Designing a minibinder for a head-tail joining protein

A phenylalanine on a target helix, touched by two helices of the starting binder, is the landmark of this site. The target is a head-tail joining protein from an unclassified Thioalkalivibrio, and the binder has 88 residues. All structures and binding outcomes here are model predictions, and experiments might show otherwise.

Target sequence: MIDFGPMHDQLFDAFGQAVTVDGTEVQGVVHHDMEVITDAGMGDRRTMLDLRPADAQGLRAGAPVQVQGDPRTYRLDQQVSHDGHVIRWMLR

Starting binder: NSHAIWGAGLIEKYGRKNPGEKEKRNRTGVSILKSLLDQVKKETSPADKLEGVEVALALAKAFNKFVDSPEIKKLQKEHQKIYDELTN

In silico complex, binder last:
Amino acid sequence: MIDFGPMHDQLFDAFGQAVTVDGTEVQGVVHHDMEVITDAGMGDRRTMLDLRPADAQGLRAGAPVQVQGDPRTYRLDQQVSHDGHVIRWMLR
Amino acid sequence: NSHAIWGAGLIEKYGRKNPGEKEKRNRTGVSILKSLLDQVKKETSPADKLEGVEVALALAKAFNKFVDSPEIKKLQKEHQKIYDELTN
Repeated sequence: MIDFGPMHDQLFDAFGQAVTVDGTEVQGVVHHDMEVITDAGMGDRRTMLDLRPADAQGLRAGAPVQVQGDPRTYRLDQQVSHDGHVIRWMLR
Repeated sequence: NSHAIWGAGLIEKYGRKNPGEKEKRNRTGVSILKSLLDQVKKETSPADKLEGVEVALALAKAFNKFVDSPEIKKLQKEHQKIYDELTN
């Protein structure tokens, strides 16, 4: 079985940025302007936050998120996916 | 494969953003591809070997768009050889 854990860690370290999630600073990957489909079937653009599972334990919708260099305060909205190495949250 | 999509997408997105970090990205790419190659060579499951090389080839392709690295190209060729053996 191939262990993709080290690959994900190295990519987070090389391309991640500092984010504060519910008061804890972690390395995350922020994706602005990702297209999502709304309940009405129309496209929308949302900011997504990718976290390692260890950094995402116990997080709930509504938790505050501060992205380094961005004055806007975000909140966790919805967990979009979890593949065992990356948890993706949609931000509001 | 979710690992290939996430990893290659990340490299392609940020490869243009920070061009001054090419050496660090080269070292990252080499480290990842070496680690995957070692695992793929030791793996006995053909399906698991194939997953490993498919992810590695996707990442190598993404790195090569932004880093001109003989080491990454060499590692890409090694993964490609294994891929070809598994699919032919």

Each variant carries substitutions in the binder and is compared with the working design, the best so far.

1. Is there any binding penalty from I to W at position 32 with V to K at position 55? Prediction: Yes, a large one. I32 in helix 2 rests against target M7, Q10 and L11, while V55 in helix 3 meets target F4 and M7. The variant has no reliable pose. A bulky ring, a charge or both may disrupt this largely nonpolar patch.

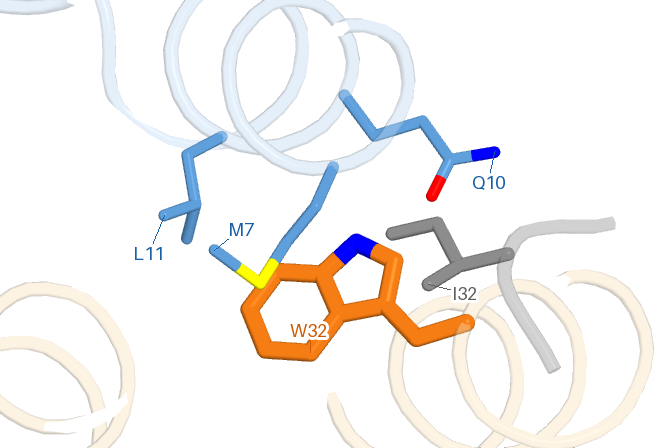
I to W at position 32 near target M7, Q10 and L11, with the old side chain gray, the new one orange and target residues blue. These views use one predicted model apiece and draw its polar contacts as dashes; some don't hold up in repeat predictions, and the text doesn't count them.

2. What is the verdict on D to L at position 48 with L to R at position 59: a help, a hindrance or neither? Prediction: A severe hindrance. These helix 3 residues originally touch target M1 and M7, respectively, and the variant cannot be placed with confidence. Charged arginine beside the oily M7 is a plausible cause, though neither substitution is tested alone.

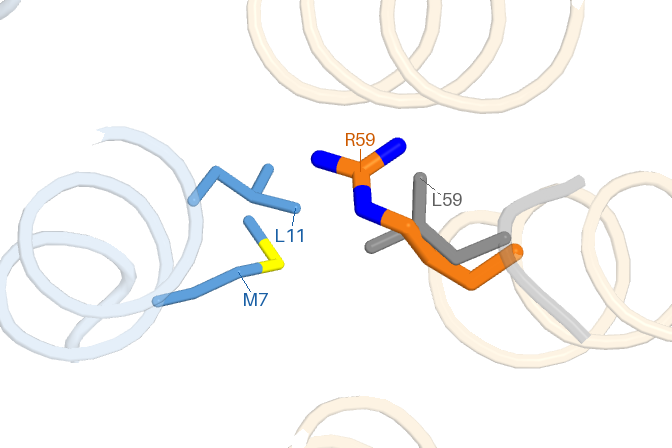
L to R at position 59, with target M7 and L11.

3. How does binding shift, if at all, with L to I at position 10 and K to R at position 24? Prediction: It hardly shifts. In helix 1, isoleucine keeps leucine's contacts with target F15 and V29 but loses target L11. In helix 2, arginine hydrogen-bonds to the backbone of target D13, which lysine only grazes. Both substitutions preserve the side chain's character, and the working design stays.

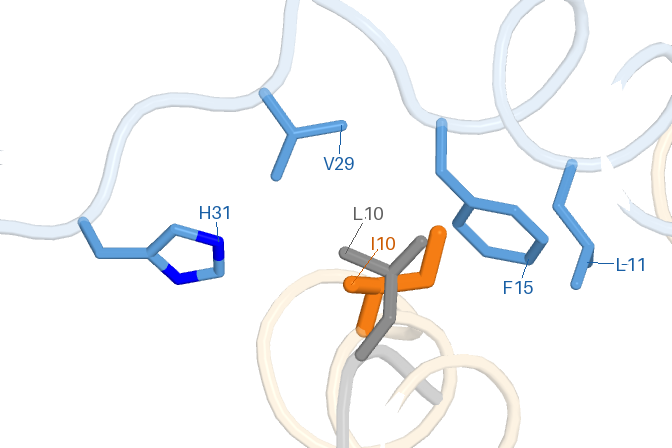
L to I at position 10, with target L11, F15, V29 and H31.

4. Would a variant with H to F at position 3 and W to E at position 6 lose grip on the target? Prediction: Yes, its grip would loosen. W6 in helix 1 lies against target H8, L11, F12 and V86 and hydrogen-bonds to target D50. Glutamate trades all this for a salt bridge with target R88. Position 3 leaves target F4 and H85 for V86 and a backbone hydrogen bond to D83, keeping H8. The new contacts probably cannot replace tryptophan's broad surface.

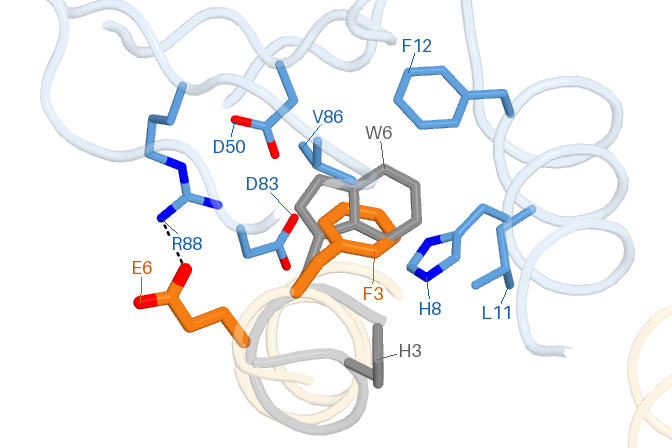
H to F at position 3 and W to E at position 6 near target H8, L11, F12, D50 and R88, with the old binder laid onto the new pose.

5. How does K to E at position 24 with E to A at position 43 change binding? Prediction: It leaves binding about as is. Position 24 only brushes the target before and after. In a binder loop, alanine gives up E43's hydrogen bond to the backbone of target M1 and most of its contact with target I2. Binder D48 now bonds to the M1 backbone, which may compensate. Neither substitution is kept.

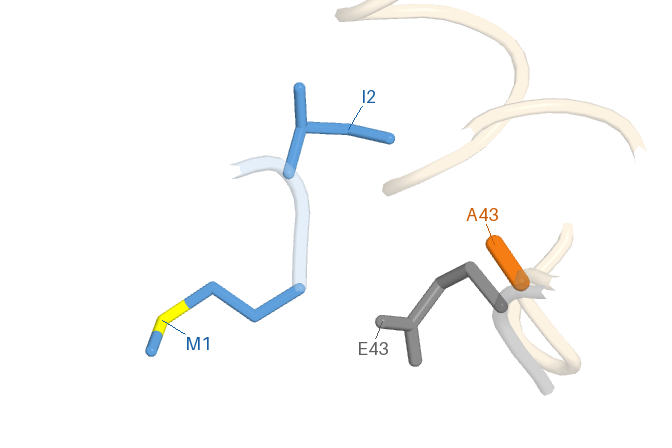
E to A at position 43, with target M1 and I2.

6. Does H to Y at position 3 with I to K at position 32 carry a binding penalty? Prediction: Yes, a heavy one. H3 sits against target F4, H8 and H85, and I32 against target M7, Q10 and L11. No dependable pose emerges for the variant. Tyrosine may crowd its site, or the long, positive lysine may fit poorly beside M7 and L11.

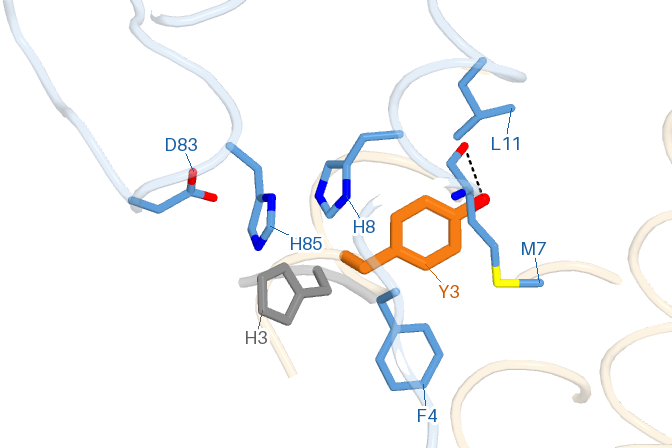
H to Y at position 3, with target F4, H8 and H85 among its neighbors.

7. Is L to E at position 10 with Y to V at position 14 a help, a hindrance or neither? Prediction: A major hindrance. Position 10 leaves target L11, F15 and V29 for M34 and a salt bridge with R88. Valine still touches target F15 and adds H31, but cannot make tyrosine's hydrogen bond to the target V30 backbone. Helix 1 appears to settle differently, with less cover for the target's nonpolar face.

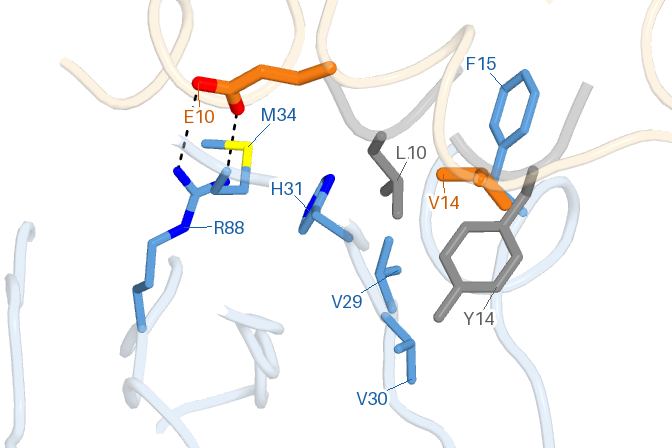
L to E at position 10 and Y to V at position 14 near target F15, V29, V30, M34 and R88, with the old binder laid onto the new pose.

8. Which way does binding move with L to M at position 10 and R to W at position 25? Prediction: It barely moves. Flexible, nonpolar methionine keeps leucine's contacts with target L11, F15 and V29. In helix 2, tryptophan meets target F15 as arginine does. Binder K24 gains contact with target A14 and F15, while binder V55 loses target M7. The working design is unchanged.

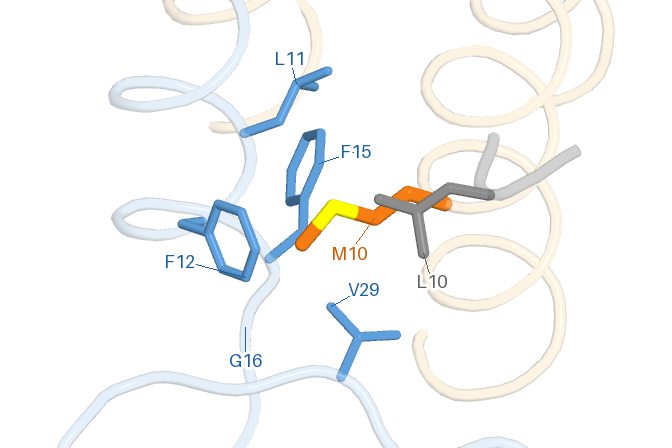
L to M at position 10, with target L11, F12, F15 and V29.

9. Would I to G at position 5 with R to W at position 25 loosen the binder's grip? Prediction: No, its grip would tighten. Position 5 in helix 1 has no lasting target contact either way. Tryptophan stays against target F15, binder T28 now reaches it too, and binder K24 rests on target A14 and hydrogen-bonds to its backbone. Helix 2 may sit more snugly, but the previous variant has the same tryptophan without a gain, so the contacts do not fully explain this. Both substitutions enter the working design.

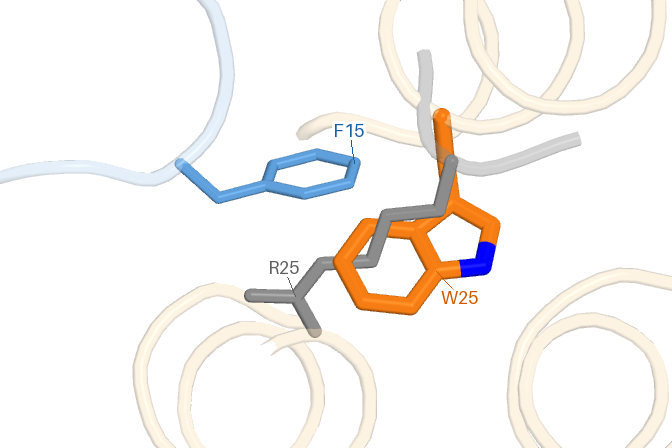
R to W at position 25, with target F15.

10. Briefly, what does H to N at position 3 with W to D at position 6 do to binding? Prediction: It erodes binding sharply. Asparagine moves from target F4 and H8 to D83. Aspartate holds none of tryptophan's contacts, including the hydrogen bond to target D50. As in variant 4, a smaller acidic residue probably leaves the hydrophobic patch uncovered, although position 3 changes both times.

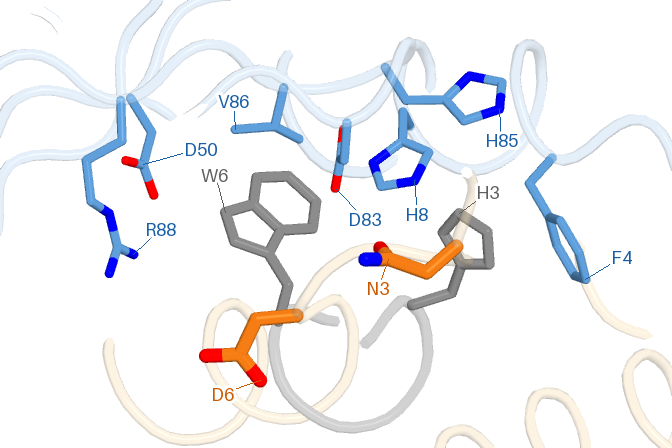
H to N at position 3 and W to D at position 6, with target F4, H8, D50, D83 and V86.

11. Any binding penalty from G to P at position 7 with W to I at position 25? Prediction: None; it's a bonus. Glycine in helix 1 scarcely reaches target L11, whereas proline presses against both M7 and L11. Isoleucine maintains the contact with target F15, and binder W6 gains target V29, though binder H3 loses target H8. Proline's ring may fill a gap, but the credit belongs to the pair. Both are carried forward.

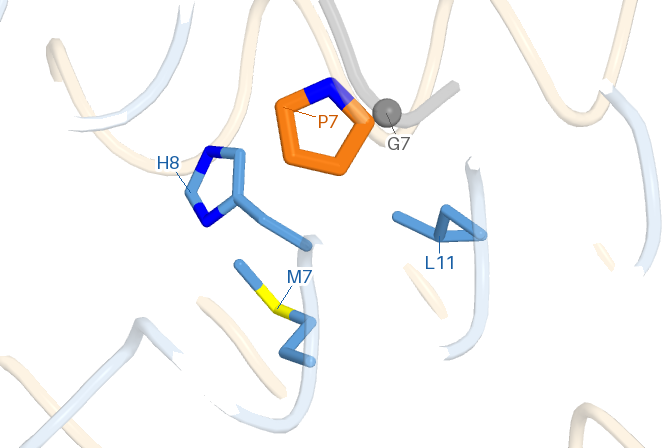
G to P at position 7, with target M7, H8 and L11.

12. Does K to R at position 24 with E to A at position 51 help, hinder or do neither? Prediction: Neither, really. Arginine exchanges lysine's contact and backbone hydrogen bond at target A14 for contact with F15. Alanine in helix 3 only skims target F4, which glutamate lies against. These contacts seem replaceable, and the working design stands.

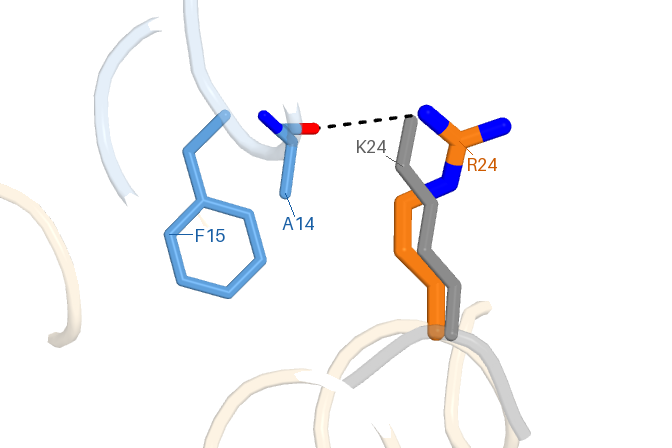
K to R at position 24, with target A14 and F15.

13. How does binding respond to I to Y at position 11 with E to D at position 43? Prediction: It shifts downward. Tyrosine in helix 1 keeps target F15 but loses L11, and the shorter aspartate lets go of target M1 and I2. Binder I25 also loses target F15, and binder V55 and L59 lose target M7. Since variant 5 tolerates alanine at 43, the bulky tyrosine is the likelier cause.

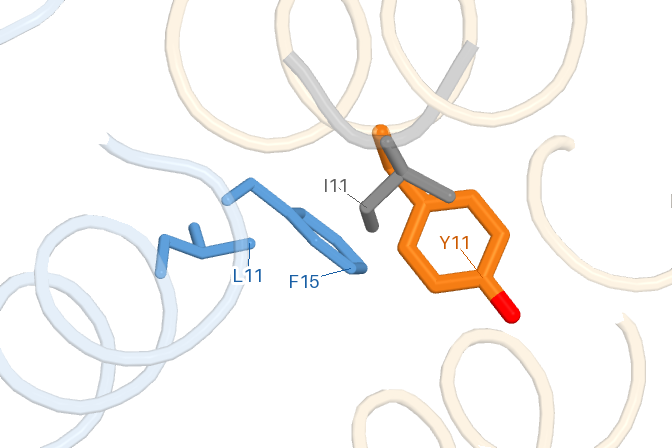
I to Y at position 11, with target L11 and F15.

14. Would the grip weaken with H to Q at position 3 and T to E at position 28? Prediction: No, it would stay much the same. Glutamine touches target F4 as histidine does. Glutamate in helix 2 keeps target A14 and F15 and adds a hydrogen bond to Q10, while binder I25 loses F15. Gains and losses may cancel, and neither substitution is adopted.

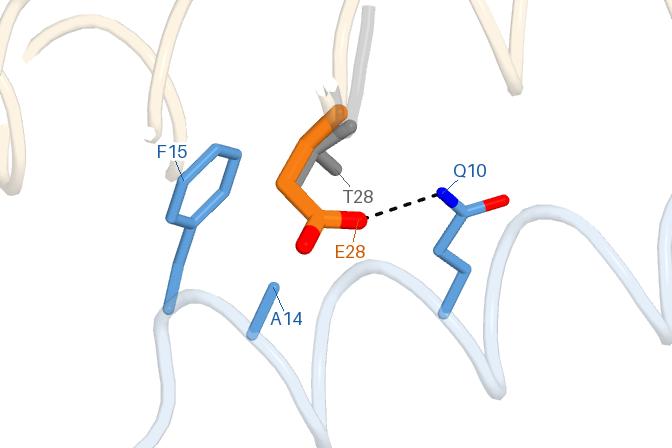
T to E at position 28, with target Q10, A14 and F15.

15. In short, how does P to A at position 7 with D to N at position 48 affect binding? Prediction: It leaves binding roughly unchanged. Alanine retains target M7 but not L11, and asparagine only brushes target M1 and I2 where aspartate rests on M1. A small nonpolar side chain may be enough at position 7. The working design keeps P7 and D48.

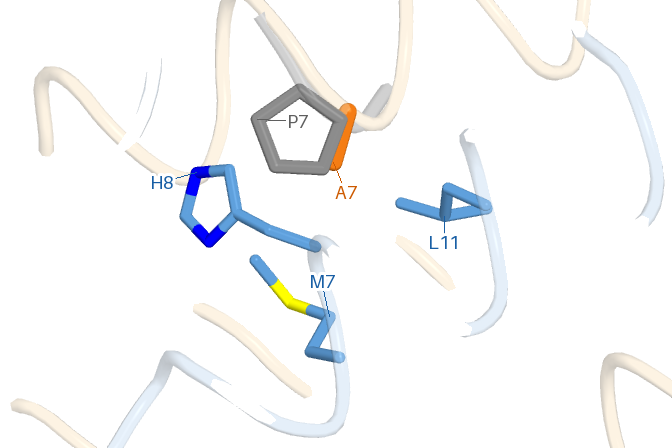
P to A at position 7, with target M7, H8 and L11.

16. Is there a binding cost to S to H at position 31 with I to E at position 32? Prediction: None to speak of, and no bonus either. Histidine preserves serine's hydrogen bond to target Q10. Glutamate keeps target M7 and Q10 but loses L11, as do binder W6 and I11. The contacts do not explain this tolerance, which suggests position 32 need not be strictly nonpolar. Neither substitution is kept.

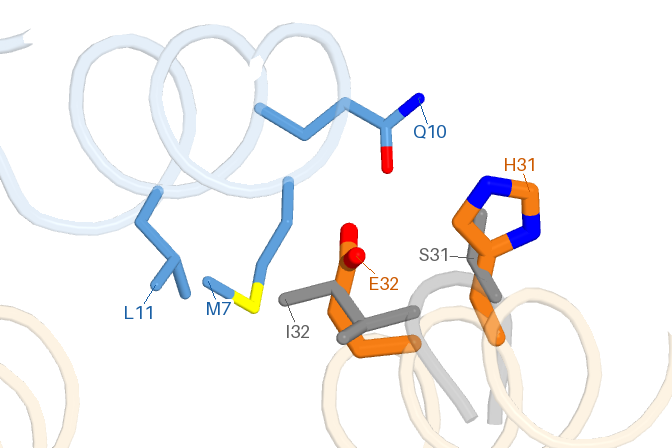
S to H at position 31 and I to E at position 32, with target M7, Q10 and L11.

The best design overall is variant 11, which differs from the start by I to G at position 5, G to P at position 7 and R to I at position 25. It is predicted to bind far better than the start, with a confidently modelled interface.

Final binder: NSHAGWPAGLIEKYGRKNPGEKEKINRTGVSILKSLLDQVKKETSPADKLEGVEVALALAKAFNKFVDSPEIKKLQKEHQKIYDELTN

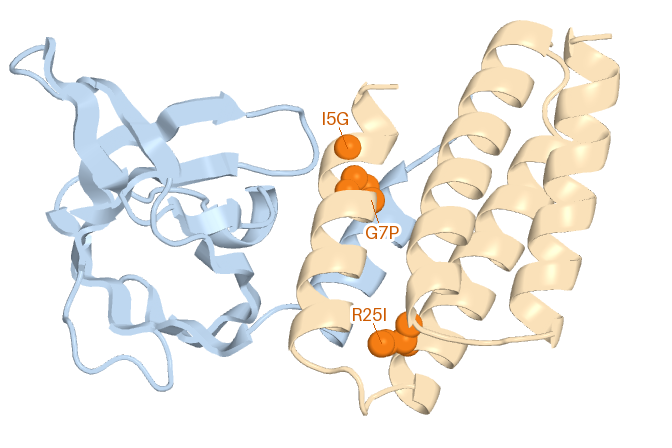
The final complex, with the target pale blue, the binder pale orange and side chains that differ from the start as orange spheres.

The predictions favor covering the target's hydrophobic stripe of F4, M7, L11 and F15. On the binder, that means tryptophan at 6, which also hydrogen-bonds to target D50, leucine or a similar residue at 10, isoleucine at 11, tyrosine at 14, and proline or alanine at 7. Nonpolar side chains at 25, 55 and 59 and isoleucine at 32 complete the cover, while a hydrogen-bonding residue at 31 suits target Q10. Positions 24, 28, 43, 48 and 51 look more forgiving.

The predictions disfavor variants with acids at 6 or 10, even when these reach target R88, positive charges at 32, 55 or 59, or bulky rings at 11 or 32. Each of these comes with a second substitution, so its individual harm remains an inference.